# Side-chain replacements in an antibody against a bacterial conserved domain protein

The target was a bacterial conserved domain protein: MLLKDNQELQLIKNSIIEGMLDYIVNDDNPAYTKADVEEFDRILEEHLLALSKTENKNSAMKCVKMTVIKLNQLNQKAGEELIETDQREGICEYIIKAGVLLGFNNENEDITEEWREW

Starting antibody Fv (heavy chain HC and light chain LC, each numbered sequentially): VH: QVQLVQSGAEVKKPGASVKVSCKASGYELDVKQLSWVRQAPGQGIEWMGWIFKFTDATNYAQKVQGRVTMTTDRSTSTAYMDLRSLRSDDTAVYYCARLYYSYGRRSRGSPSTDVWGQGTTVTVSS VL: DVVMTQSPLSLPVTLGQPASISCRSSQSLRRGFFGGHVNWFQQRPGQSPRRLIYKGSIKNSGVPDRFSGSGSGTDFTLKISRVEAEDVGFYYCMQMLLPNPTFGGGTKVEIK

A model of the two together, with the target as the first chain:
């Protein structure tokens, strides 16, 4: 089973994306755009693809680091307003769950904490 | 006022196809996940799948995988569920529904509010 | 797929009395982003379903205080503290995540 086909991962990502889009469509002057949300989606989808090609925890953790850094950069571009508390919790669950499904980490490990700026 | 309005009842023979429409009003269809479920006579509710056009993604229940296609048409704000190779056990009321909740502290809408179509009765008989 | 088993299947109740509906999952429903848990839906006669409870215990907007949800793991309960005539209908539990969303078989609530 490919990670991208895992329903739980897709529903976590989609629920975060829906929340971002709700904000954009209901706010008169949103802090970020649909294009920013498209980039967010792409970063998370690319994470699953890259992680699936890894064969050990060290290379898996390099994928996690790269994804977190890309998310740091995207959030900074959005004035630190793209990734708030609920988004952070969902993104961390998404990244941790992907690693659990491939056997690289346990559910209680926050493998993103070292590099997160959000 | 957010609404989902579905097409009318259909009677089909085994082996035919049915395409149920679900017209959304009061919100942008492509930015929400939309689910399809069905309820056979005298039975409970069965999930069939979801579509999320923003990410260009679909997910179908294993029982209907290969027979179902879910699409949207942005220009008419309408979603479609096309079920092919109909069998008598496909007889049911079909619903489109927004079932999943989202997280958005700046959202002005309720992220947990579900919305359901009125249902479309599909009868498959020889 | 996770099987959701409801009991009772039929629940005749006297107006003003409490009602309790149980839902048991075939697997433990772990905590997660969605609460990892059960939704409860009401379907009144001739109407589409509507959600009463999400994340196990949180009421949807507009749901009366007499409804409450509880439970964790494999055992979940919907309670109506004082049944009213408008509460007649079918009630379904649902798990949202694993592997696909699945509903319980339903419980018919009726006034005796």
């Amino acid at each position: 089973m490919l990670l991208k086909d895992n329903q739980e991962l897709q529903l976590i990502k989609n629920s975060i994306i829906e929340g971002m889009l709700d904000y954009i469509v209901n706010d008169d002057n949103p802090a970020y755009t649909k294009a920013d949300v498209e980039e967010f989606d792409r970063i998370l989808e690319e994470h699953l693809l890259a992680l699936s090609k890894t064969e050990n925890k060290n290379s898996a953790m390099k994928c996690v680091k790269m994804t977190v850094i890309k998310l740091n950069q995207l959030n900074q571009k959005a004035g630190e307003e793209l990734i708030e508390t609920d988004q952070r919790e969902g993104i961390c669950e998404y990244i941790i769950k992907a690693g659990v499904l491939l056997g690289f980490n346990n559910e209680n490990e926050d493998i993103t904490e070292e590099w997160r700026e959000w | 006022q957010v609404q989902l309005v579905q097409s009318g009842a259909e009677v089909k023979k085994p082996g035919a196809s049915v395409k149920v429409s679900c017209k959304a009003s009061g919100y942008e269809l492509d930015v929400k996940q939309l689910s399809w479920v069905r309820q056979a006579p005298g039975q409970g509710i069965e999930w069939m799948g979801w579509i999320f056009k923003f990410t260009d993604a679909t997910n179908y229940a294993q029982k209907v995988q290969g027979r179902v296609t879910m699409t949207t048409d942005r220009s008419t704000s309408t979603a479609y569920m096309d079920l092919r190779s109909l069998r008598s056990d496909d007889t049911a009321v079909y619903y489109c529904a927004r079932l999943y909740y989202s997280y958005g502290r700046r959202s002005r809408g309720s992220p947990s509010t579900d919305v359901w179509g009125q249902g479309t009765t599909v009868t498959v008989s020889s | 797929d996770v099987v959701m088993t409801q009991s009772p299947l039929s629940l005749p109740v006297t107006l003003g009395q409490p009602a309790s509906i149980s839902c048991r999952s075939s697997q433990s429903l772990r905590r997660g982003f969605f609460g990892g848990h059960v939704n409860w839906f009401q379907q009144r006669p001739g109407q589409s379903p509507r959600r009463l409870i999400y994340k196990g215990s949180i009421k949807n907007s507009g749901v009366p205080d007499r409804f409450s949800g509880s439970g964790s793991g494999t055992d979940f309960t919907l309670k109506i503290s004082r049944v009213e005539a408008e509460d007649v209908g079918f009630y379904y539990c649902m798990q949202m995540l694993l592997p696909n969303p699945t509903f319980g078989g339903g419980t018919k609530v009726e006034i005796k």

All structures and effects on binding were computed rather than measured, and may be mistaken.

## Mutant 1

With HC V31I and HC Y103F, predicted affinity rose. In CDR-H1, the larger isoleucine kept target L21 and reached V25. In CDR-H3, tyrosine had rested against target D86, whereas phenylalanine also met I12, S15, I16 and G90 and formed a backbone hydrogen bond with S15. Both replacements plausibly buried more nonpolar surface, and both were carried forward.

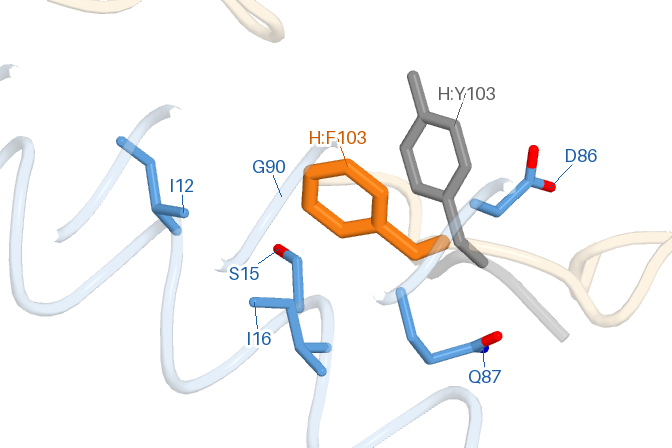
HC Y103F, with the old side chain gray, the new one orange, and target residues including I12, S15, I16 and D86 blue. Here and below, any dashes link polar atoms that lie close in one sampled model; the text follows the consensus of the predictions, so the two can differ.

## Mutant 2

The combination of HC F54L, LC F34M and LC L97F was strongly disfavored by the calculation. HC F54, in CDR-H2, had spanned target I17, L21, V37 and E38, but the smaller leucine retained only L21. LC M34 traded target L11 and S15 for I12, and LC F97 lost target E8. The loss of two well-seated aromatic rings was a likely cause.

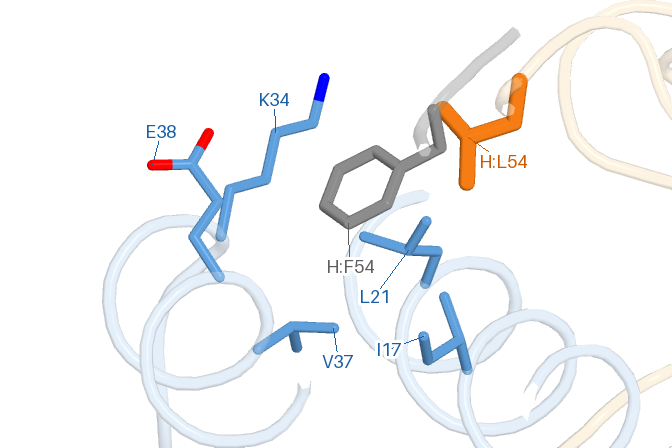
HC F54L beside target I17, L21, V37 and E38.

## Mutant 3

HC S102L, HC R108N and LC F34G were together predicted to be very harmful. HC L102 extended from target E18 to G19 and D22, while HC position 108 had no stable contact before or after. Glycine removed the CDR-L1 ring that had covered target L11 and S15, which may have outweighed the leucine's added packing.

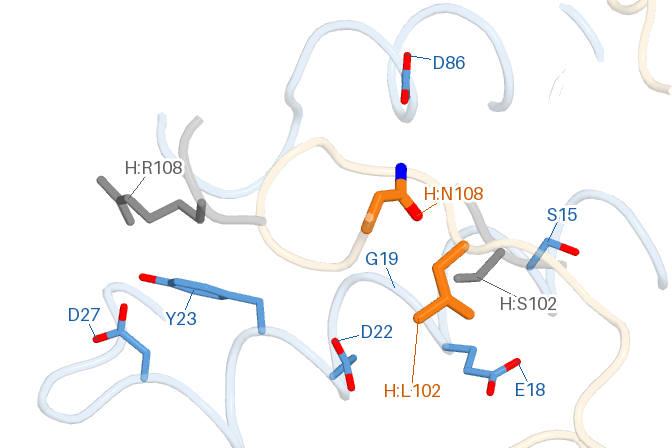
HC S102L and HC R108N with target E18, G19, D22 and Y23.

## Mutant 4

After HC F52S, HC F103V and HC R105K, predicted affinity fell sharply. Previously, HC F52 had covered target N14, I17 and E18, HC F103 had lain by target S15, and HC R105 had paired with target E81 and E84. The mutant could not be placed reliably, so lost aromatic packing was only a tentative explanation.

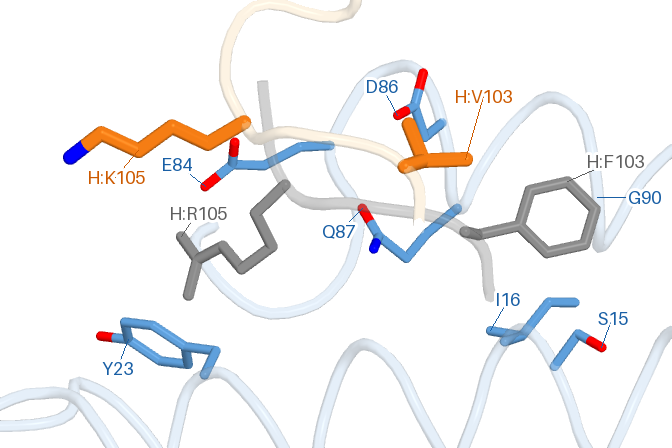
HC F103V and HC R105K laid onto the earlier design's pose, near target S15, I16, Y23 and E84.

## Mutant 5

The calculation strongly disfavored HC W50E with LC F34H and LC N100Y. Glutamate in CDR-H2 kept target L11 but lost Q10, and LC H34 released target L11 and S15. The pose shifted, and LC Y100 gained packing on target Q7 and L11 and a hydrogen bond to Q7. Glutamate and histidine probably suited the nonpolar target L11 poorly.

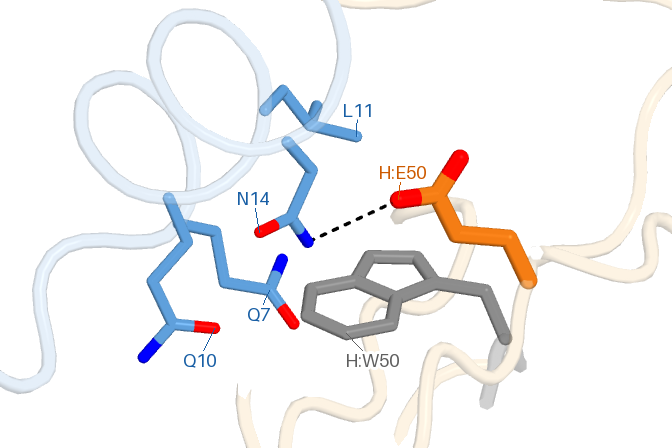
HC W50E beside target Q7, Q10, L11 and N14.

## Mutant 6

HC F54L, HC F103L and HC R105K produced a large fall in predicted affinity. In a shifted pose, HC L54 again held only target L21, and HC L103 lost target I12 and G90. HC K105 lacked arginine's salt bridges to target E81 and E84. Leucine seemed a poor substitute for the flat rings, although no replacement was tested alone.

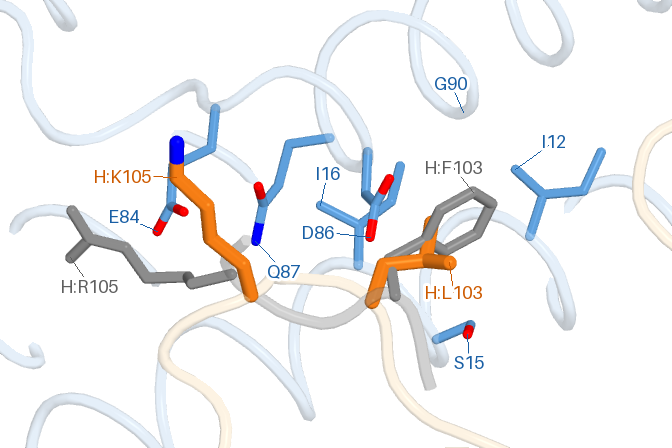
HC F103L and HC R105K with target I12, S15, E84 and G90.

## Mutant 7

HC K32Y, HC Y101T and LC G32I were favored by the calculation. HC Y32 exchanged a salt bridge to target D22 for packing and a hydrogen bond there. LC I32 reached target I96 and bonded to E93 through the backbone, while HC T101 lost a backbone hydrogen bond to target S15. Added packing may have helped, though the pose also moved. This mutant became the best design so far.

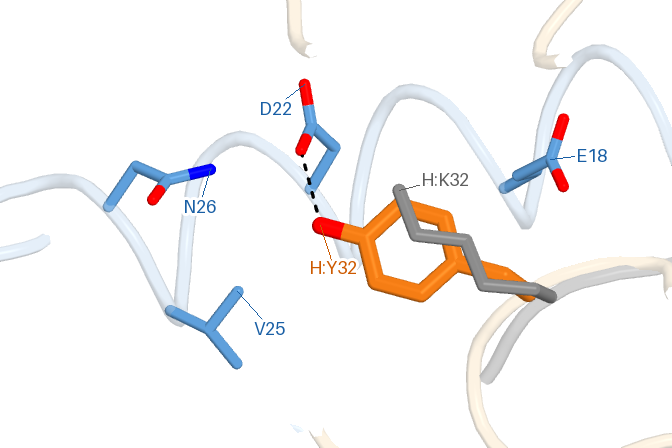
HC K32Y beside target E18, D22, V25 and N26.

## Mutant 8

With HC T55Q, HC T101D and HC P111K, predicted affinity was essentially unchanged. HC Q55 gave up target N14 and I17 for a hydrogen bond to D41, HC D101 restored the backbone bond to target S15, and HC K111 found no lasting partner. Gains and losses apparently balanced, and the replacements were not kept.

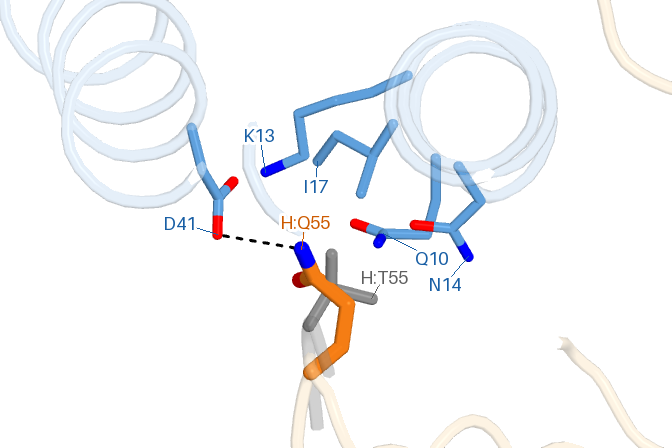
HC T55Q near target N14, I17 and D41.

## Mutant 9

HC F54L, LC I32V and LC L98I were jointly predicted to be harmful. HC L54 only grazed target I17 and L21, and LC I98, in CDR-L3, lost target E8. LC V32 preserved the contacts with target E93 and I96 and added N108. The missing HC ring was the likeliest cause, since every mutant carrying HC F54L had been disfavored.

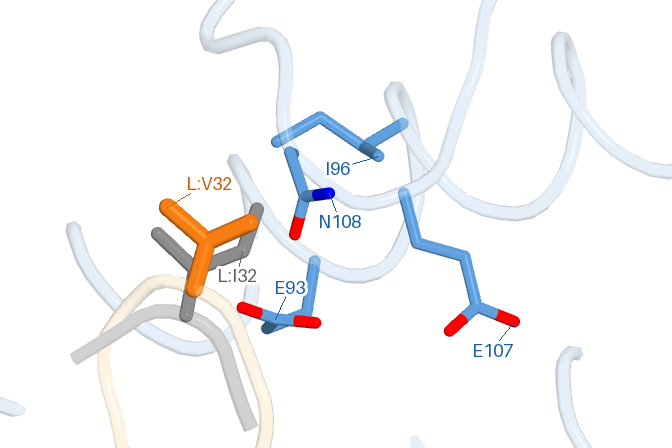
LC I32V with target E93, I96 and N108.

## Mutant 10

The pair HC Q33S and HC F54Y was predicted to be harmless, but brought no gain and was not kept. Serine preserved the hydrogen bonds to target E18. Tyrosine lost target V37 but still covered I17, L21 and E38, adding a hydrogen bond to E38. This suggested that the patch accepted a hydroxyl if the ring remained.

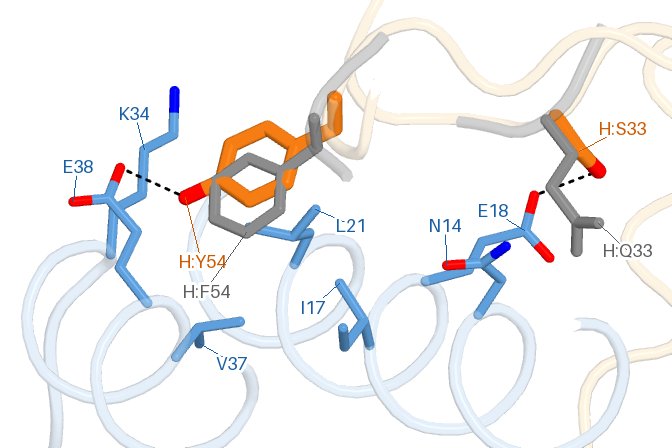
HC F54Y and HC Q33S with target I17, E18, L21 and E38.

## Mutant 11

HC N59G, LC I32R and LC L98V left predicted affinity about level with the best design so far, which was retained. HC G59 largely withdrew from target Q7, LC R32 left target E93 and I96 for N108, and LC V98 lost target E8. These contacts were either dispensable or offset by new ones, such as HC W50 against target Q10 and N14.

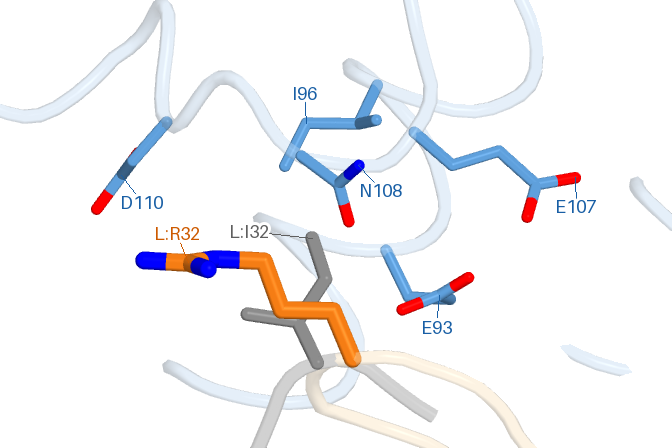
LC I32R near target E93, I96 and N108.

## Mutant 12

On introducing HC F54S, LC F33L and LC K55S, predicted affinity fell. The small, polar HC S54 merely brushed target L21, and LC L33 kept target E89 but lost C92. In CDR-L2, LC K55S removed a salt bridge to target D86. Any of these losses could have contributed, although the first echoed the HC F54L mutants.

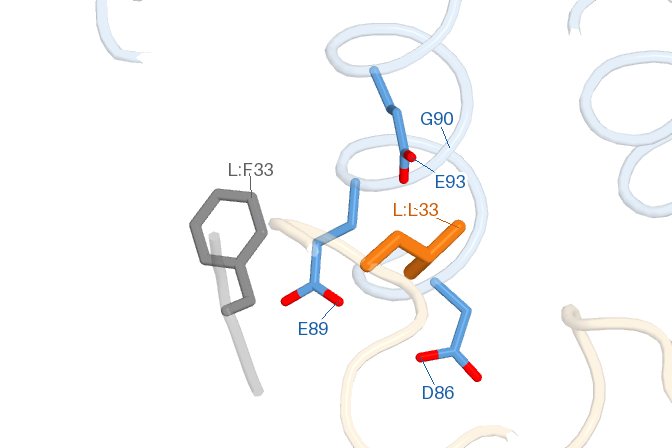
LC F33L near target D86, E89 and E93, with the old binder laid onto the new pose.

## Mutant 13

The calculation was indifferent to HC I31Y with LC F33M and LC L98I, and none was kept. HC Y31 held target L21 and V25 and reached K34, which lost its salt bridge to HC E28. LC M33 kept target C92 and exchanged E89 for I96, while LC I98 lost target E8. These positions appeared to tolerate varied, largely hydrophobic side chains.

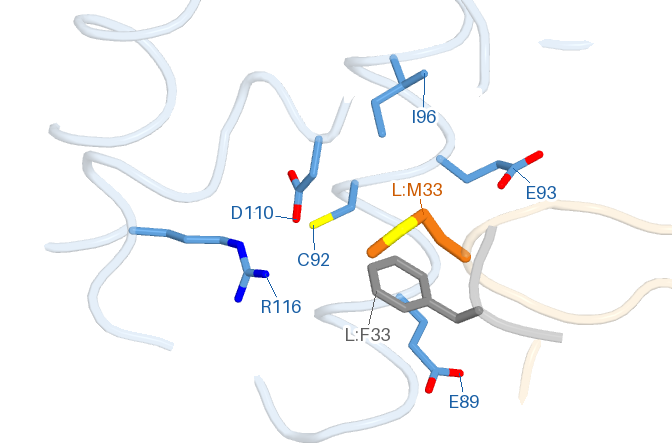
LC F33M with target E89, C92 and I96.

## Mutant 14

HC R105Q, LC R31T and LC L97F were predicted to be neutral and were not carried forward. HC Q105 exchanged packing on target Y23 for a backbone hydrogen bond to D86. LC T31 lost salt bridges to target E8 and E93, and LC position 97 remained peripheral. Neither arginine seemed essential, perhaps because exposed charges are already well satisfied by water.

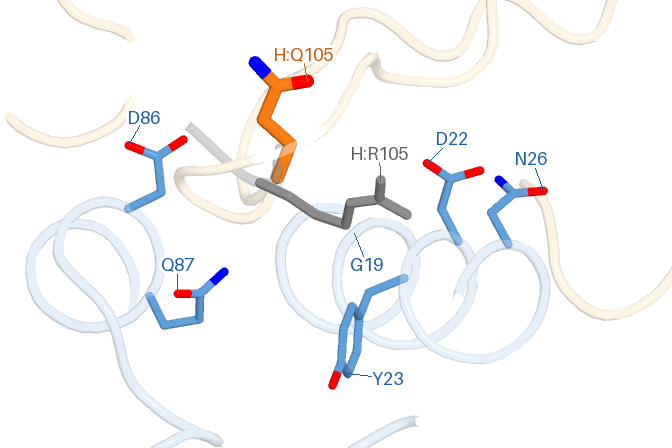
HC R105Q near target Y23, D86 and Q87.

## Mutant 15

HC Q33F, HC R108S and HC T113K were predicted to be helpful and were kept. In CDR-H1, phenylalanine lay against target N14 and E18, losing glutamine's side-chain hydrogen bond to E18 but preserving the backbone one. HC S108 gave up salt bridges to target E81 and E84, and HC K113 made no persistent contact. The new ring may have contributed, as may a hydrogen bond gained between HC T101 and target S15, but no replacement was isolated.

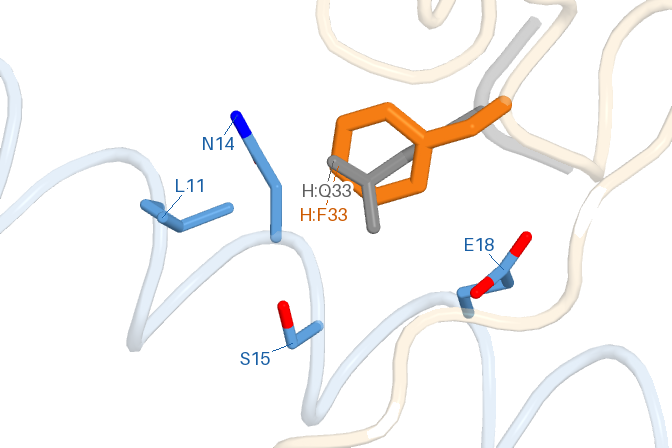
HC Q33F beside target L11, N14, S15 and E18.

## The final design and what the predictions favored

Mutant 15 was the best design overall, with predicted affinity far above that of the starting antibody. It carried HC V31I, K32Y, Q33F, Y101T, Y103F, R108S and T113K, together with LC G32I.

Final sequence: VH: QVQLVQSGAEVKKPGASVKVSCKASGYELDIYFLSWVRQAPGQGIEWMGWIFKFTDATNYAQKVQGRVTMTTDRSTSTAYMDLRSLRSDDTAVYYCARLYTSFGRRSSGSPSKDVWGQGTTVTVSS VL: DVVMTQSPLSLPVTLGQPASISCRSSQSLRRIFFGGHVNWFQQRPGQSPRRLIYKGSIKNSGVPDRFSGSGSGTDFTLKISRVEAEDVGFYYCMQMLLPNPTFGGGTKVEIK

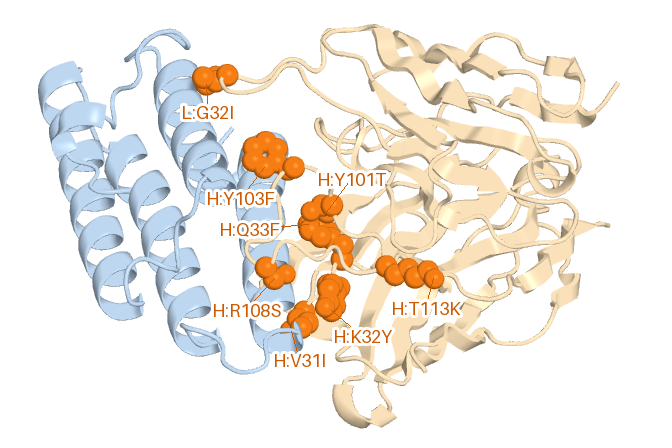
The final complex, with the target pale blue, the binder pale orange and the side chains that differ from the start as orange spheres.

The predictions favored aromatic and hydrophobic side chains along the target's helical surface from L11 to V25. The evidence was strongest at HC position 54, where phenylalanine or tyrosine covered target I17, L21 and E38. The favored design also placed HC I31 against target L21 and V25, HC Y32, F33 and F52 around target E18, HC W50 on target L11, and HC F103 against target I12, S15 and G90. Hydroxyl-bearing HC Y32, T55 and T101 supplied hydrogen bonds, while LC I32 and F33 covered the helix bearing target E89 to I96, and LC K55 paired with target D86.

The calculations argued against leucine or serine at HC position 54. They also disfavored mutants that replaced HC W50, F52 or F103, or LC F34, with smaller or more polar residues, although these changes always came in groups. Despite the target's many acidic residues, several salt bridges were given up without a net predicted penalty, so well-fitted packing appeared to matter more than positive charge.